Designing an antibody against desulfoferrodoxin

The binder, an antibody Fv, covers a surface of bacterial desulfoferrodoxin built mostly from loops, with some strand and helix, where charged side chains mix with aromatic and aliphatic ones. All structures and binding outcomes here are computed, not measured.

Target sequence: MMRRNQLYACEHCGNIVEIIQAGGPTVRCCGQAMTLLEENTRDASREKHVPVVAEADGGIRVSVGETAHPMTEEHWIPWIEVTQGATILRKHLLPGEKPEAFFAGITGPVVARAYCNLHGHWTRG

Starting antibody: VH: QVQLVQSGAEVKKPGSSVKVSCKASGGYLNSRSVSWVRQAPGQGLEYLGWIDPTFDAPKYNEKFKGRVTITADKSTSTAYMELSSLRSEDTAVYYCARADGFLFGLTGFAYWGQGTMVTVSS VL: DVVMTQSPLSLPVTLGQPASISCRSSQSLLDWDDEDLLYWFQQRPGQSPRRLIYKASNLASGVPDRFSGSGSGTDFTLKISRVEAEDVGVYYCMQILQSPYTFGQGTKLEIK

HC and LC mark the antibody's heavy and light chains, and unprefixed residues belong to the target. Numbering runs sequentially along each chain. Each candidate is built from and compared with the working design, the best so far.

1. Problem: What do HC D52G in CDR-H2 and LC E35D in CDR-L1 do together? Solution: Predicted affinity decreases, so neither is kept. HC D52 has no stable contact, whereas LC E35 forms a salt bridge with R46. The shorter aspartate may reach R46 poorly, but the candidate has no reliable pose and either mutation could be responsible.

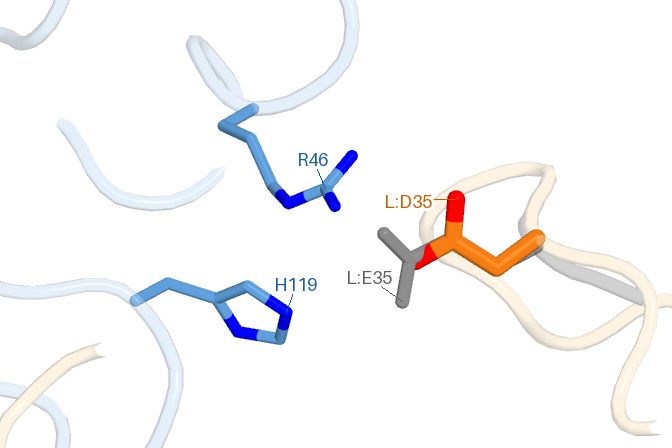
LC E35D is overlaid near R46 and H119, with the old side chain gray, the new one orange and target residues blue. Each close-up shows one of several predicted models, with close polar atoms joined by dashes; the text counts only contacts that most of the models share.

2. Problem: How do HC L103V, HC F104L and HC G105P in CDR-H3 fare with LC D34S in CDR-L1? Solution: They decrease predicted affinity and are dropped. Originally, HC L103 rests against A9, E11 and L37, and HC F104 against L37, H119 and G120. HC G105 only grazes L118, as LC D34 does K48. Proline may distort the loop, though the new pose is too uncertain to tell.

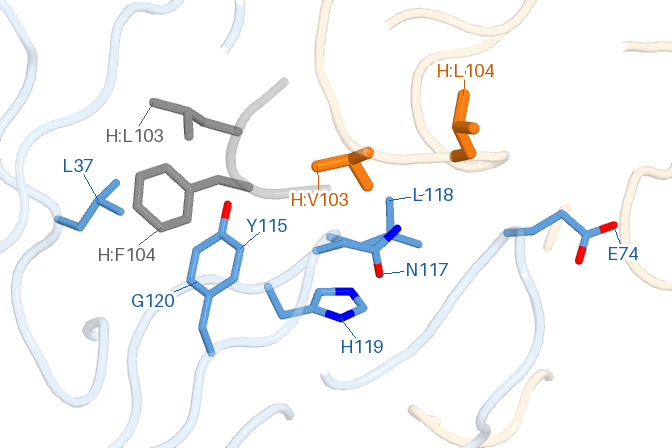
HC L103V and HC F104L are overlaid near L37, L118 and H119.

3. Problem: What follows from HC D52I in CDR-H2? Solution: Predicted affinity increases, and this becomes the working design. The aspartate has no lasting partner, but isoleucine lies against W76, plausibly giving that ring a nonpolar neighbour. HC S31 also gains contact with G14 and HC W50 with P95, while HC F102 trades C13 for A9.

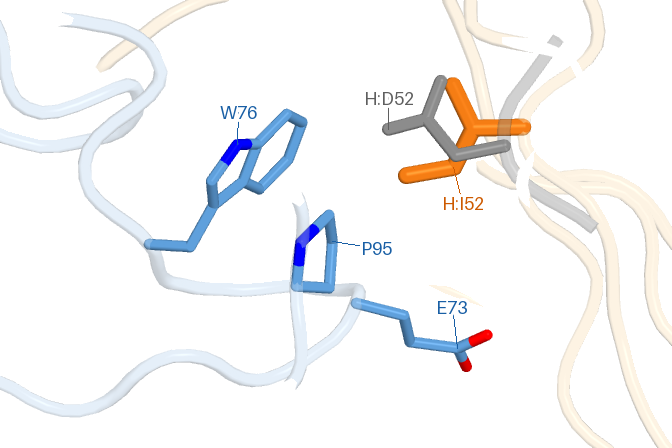
HC D52I is overlaid near E73, W76 and P95.

4. Problem: What is the effect of HC S33T in CDR-H1? Solution: Predicted affinity decreases, so serine stays. Serine makes no consistent contact, and threonine merely brushes E73. Elsewhere, HC S31 loses its hydrogen bond to the C13 backbone, and HC F104 loses its backbone hydrogen bond with L118 and its packing against H119. The extra methyl may shift how the loops sit.

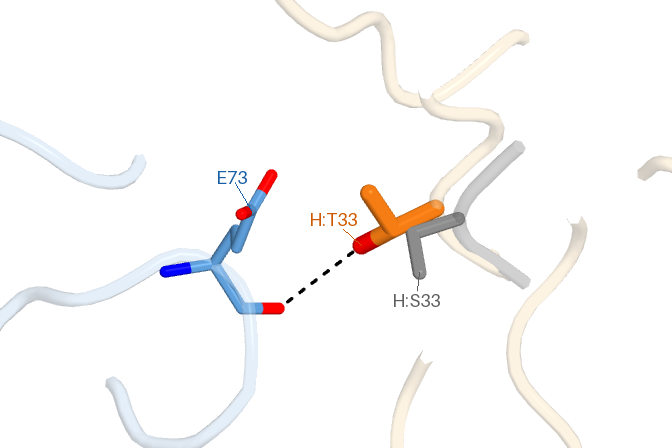
HC S33T is shown with E73.

5. Problem: What happens with HC Y28M in CDR-H1 and HC T107K in CDR-H3? Solution: The pair decreases predicted affinity and is set aside. HC Y28 covers H12, C13 and C30, while HC T107 skims E74. The candidate cannot be placed reliably, so contacts do not show whether the lost ring or the added charge matters.

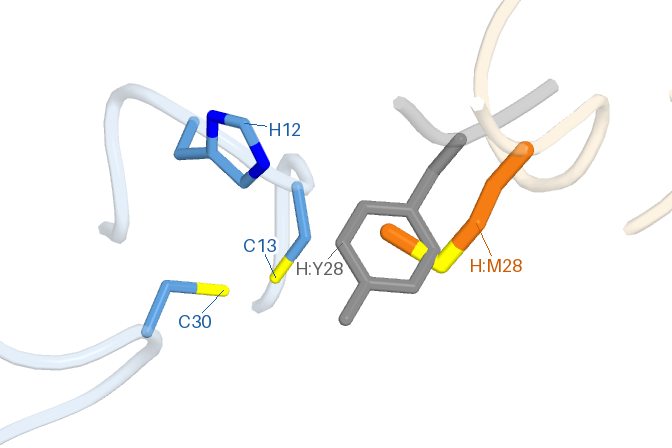
HC Y28M is shown with H12, C13 and C30.

6. Problem: How does CDR-H2 respond to HC I52R with HC A57V? Solution: Predicted affinity decreases, and both are discarded. Arginine still meets W76 and adds a hydrogen bond to the E73 backbone, but valine loses alanine's contact with L94. The contacts that HC S31, HC W50 and HC F102 gain in candidate 3 vanish, although HC L103 picks up A9. The losses apparently outweigh the gains.

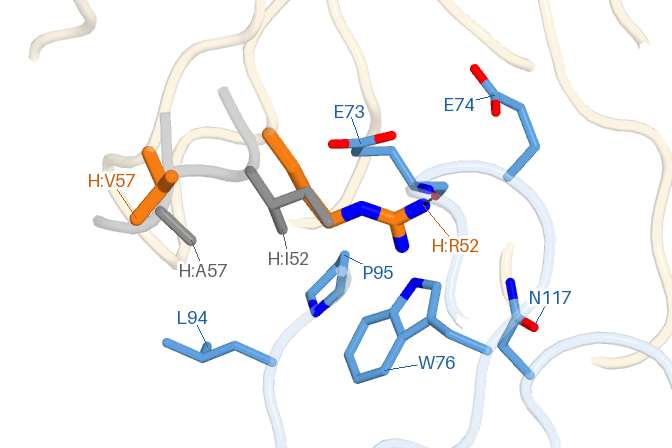
HC I52R and HC A57V appear with E73, W76 and L94.

7. Problem: What does HC Y28I do in CDR-H1? Solution: Predicted affinity is about unchanged, and tyrosine stays. Isoleucine keeps C13 but gives up H12 and C30. LC Y101 gains packing against E74, while hydrogen bonds disappear from HC G108 and LC Y39 to E74, and from LC D33 to H75. A ring therefore seems dispensable here.

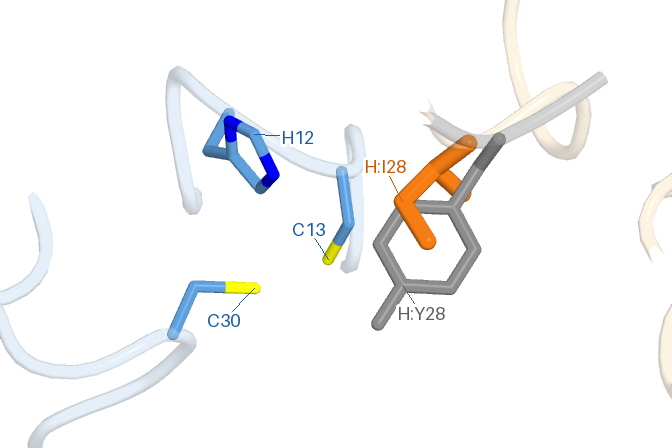
HC Y28I appears with H12, C13 and C30.

8. Problem: What comes of LC D33Q in CDR-L1? Solution: Predicted affinity decreases sharply, so aspartate is retained. In the working design it forms a salt bridge with R46 and a hydrogen bond with H75. Neutral glutamine cannot supply that charge pairing, a possible reason why no dependable pose emerges.

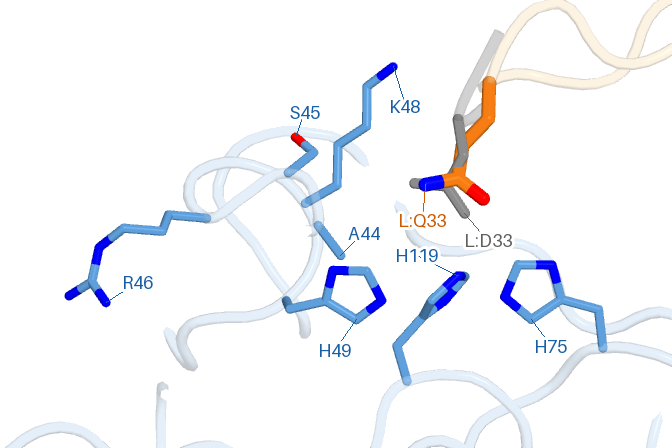
LC D33Q is drawn with R46, K48 and H75.

9. Problem: How does a candidate combining HC F55L in CDR-H2, HC T107A in CDR-H3, and LC W32Y and LC D33E in CDR-L1 compare? Solution: A large decrease in predicted affinity rules it out. Beforehand, HC F55 lies against W76 and L94, HC T107 grazes E74, LC W32 nestles between K48 and P70, and LC D33 pairs with R46. Smaller side chains and a longer acid may fit these sites poorly, but the pose is unresolved and no mutation is isolated.

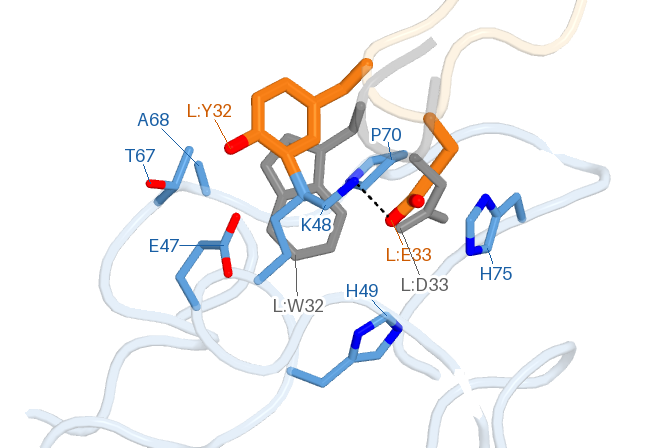
LC W32Y and LC D33E are drawn with K48, H49, P70 and H75.

10. Problem: What results from HC L106K in CDR-H3? Solution: Predicted affinity decreases steeply, and lysine is rejected. Leucine makes a hydrophobic contact with L118, whereas the candidate has no trustworthy placement. Putting a charge against this nonpolar spot is probably costly.

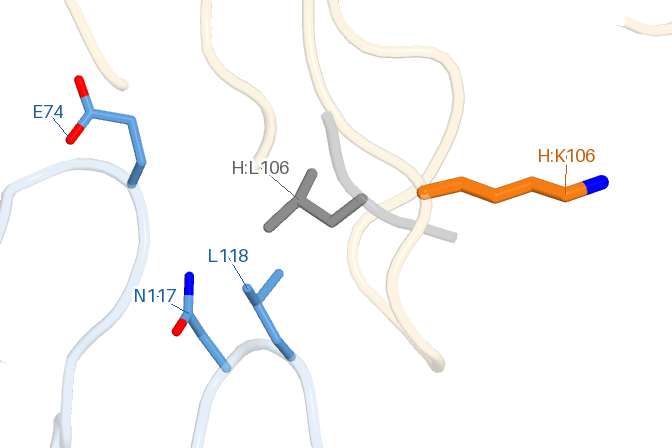
HC L106K is shown with E74, N117 and L118.

11. Problem: How does LC W32L in CDR-L1 fare? Solution: It greatly decreases predicted affinity, so tryptophan remains. LC W32 fits against K48, H49, A68, H69 and P70, hydrogen-bonds to T67 and the A68 backbone, and bonds to K48 through its own backbone. Leucine offers neither the broad ring nor its NH donor, which likely explains why it finds no convincing pose.

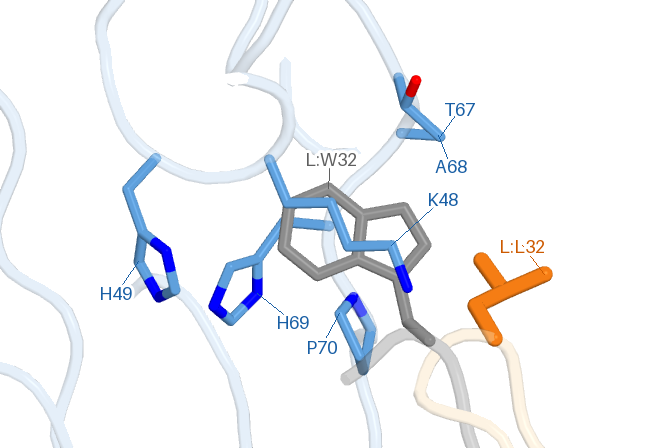
LC W32L appears with K48, H49, T67, A68, H69 and P70.

12. Problem: What happens when HC L103R, HC F104G and HC L106I in CDR-H3 join LC Y101K in CDR-L3? Solution: Predicted affinity increases, and all four enter the working design. Where HC L103 meets L37 and Y115, arginine lies along A9 and L37 and forms a salt bridge with E11. LC K101 replaces tyrosine's packing against E73 with a salt bridge. HC G104 gives up phenylalanine's contacts with L118 and H119, and the backbone hydrogen bond moves from L118 to N117. HC I106 keeps L118 and adds N117, HC F102 gains I16, and HC S31 loses G14. Pairing with the glutamates plausibly helps, but no single mutation can be credited.

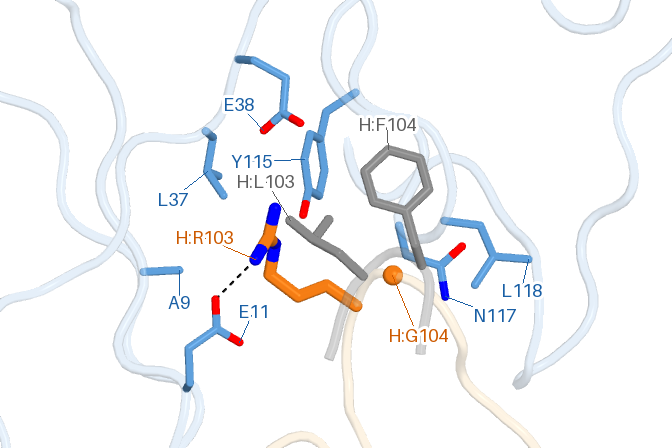
HC L103R and HC F104G are shown with E11, L37, N117 and L118.

13. Problem: What do HC P58T in CDR-H2 and HC G105E in CDR-H3 bring? Solution: An increase in predicted affinity carries both forward. Neither residue at HC 58 holds a target contact, HC 105 only brushes L118 before and after, and HC I52 loses W76. The contacts do not explain this gain.

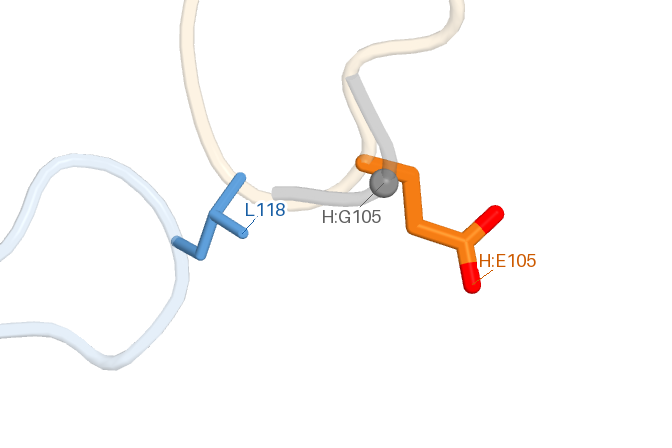
HC G105E is drawn with L118.

14. Problem: What is the effect of HC T54N with HC F55Y in CDR-H2? Solution: Predicted affinity decreases, leaving the working design intact. HC 54 has no settled partner either way, and tyrosine meets W76 and L94 as phenylalanine does. However, HC R32 loses its hydrogen bond to the H12 backbone and LC Y39 its bond to E74, suggesting an indirect effect.

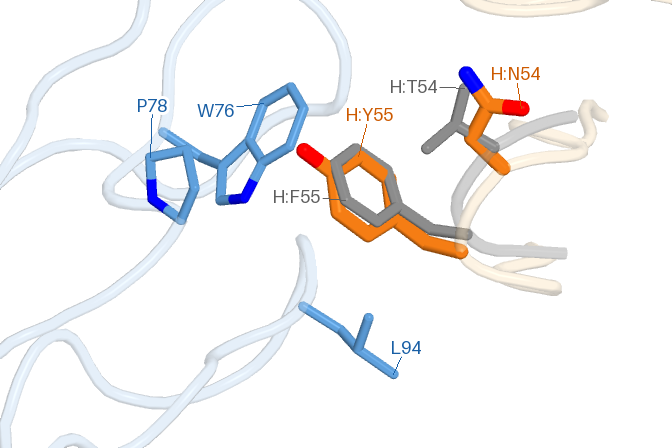
HC F55Y and HC T54N appear with W76, P78 and L94.

Candidate 13 is the best design overall, carrying HC D52I, HC P58T, HC L103R, HC F104G, HC G105E, HC L106I and LC Y101K. Its predicted affinity is far above the starting antibody's, and its interface is modelled with moderate confidence.

Final antibody: VH: QVQLVQSGAEVKKPGSSVKVSCKASGGYLNSRSVSWVRQAPGQGLEYLGWIIPTFDATKYNEKFKGRVTITADKSTSTAYMELSSLRSEDTAVYYCARADGFRGEITGFAYWGQGTMVTVSS VL: DVVMTQSPLSLPVTLGQPASISCRSSQSLLDWDDEDLLYWFQQRPGQSPRRLIYKASNLASGVPDRFSGSGSGTDFTLKISRVEAEDVGVYYCMQILQSPKTFGQGTKLEIK

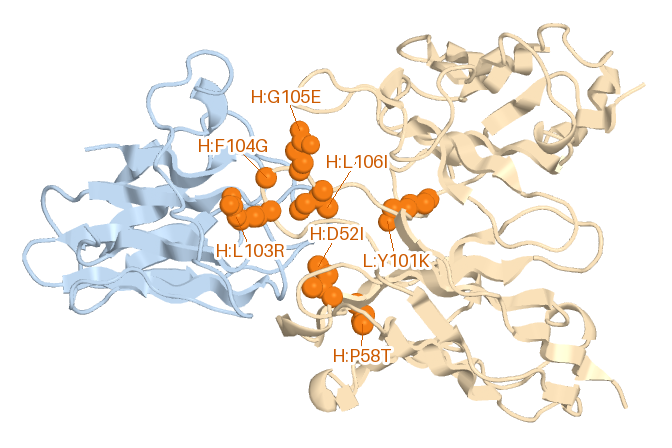
The final complex shows the target in pale blue, the antibody in pale orange and the mutated side chains as orange spheres.

Against this target, the predictions favor tryptophan at LC 32, between K48–H49 and the T67–P70 loop. They favor nonpolar side chains at HC 106 beside L118 and at HC 52, where isoleucine ends up against E73. Aromatic packing comes from HC W50 near P95, HC F55 against W76 and L94, and HC F102 along A9–I16, while HC 28 accepts tyrosine or isoleucine. Positive charges at HC 103 and LC 101, facing E11 and E73, are favored as a set with HC G104 and HC I106. HC T58 and HC E105 are favored as a pair, for unclear reasons.

The predictions also favor preserving the hydrogen bonds from HC R32 to the E11–H12 backbone, and keeping aspartate at LC 33, although it is not among the final model's main contacts. They argue against leucine at LC 32, glutamine at LC 33, lysine at HC 106 and even the small step to threonine at HC 33.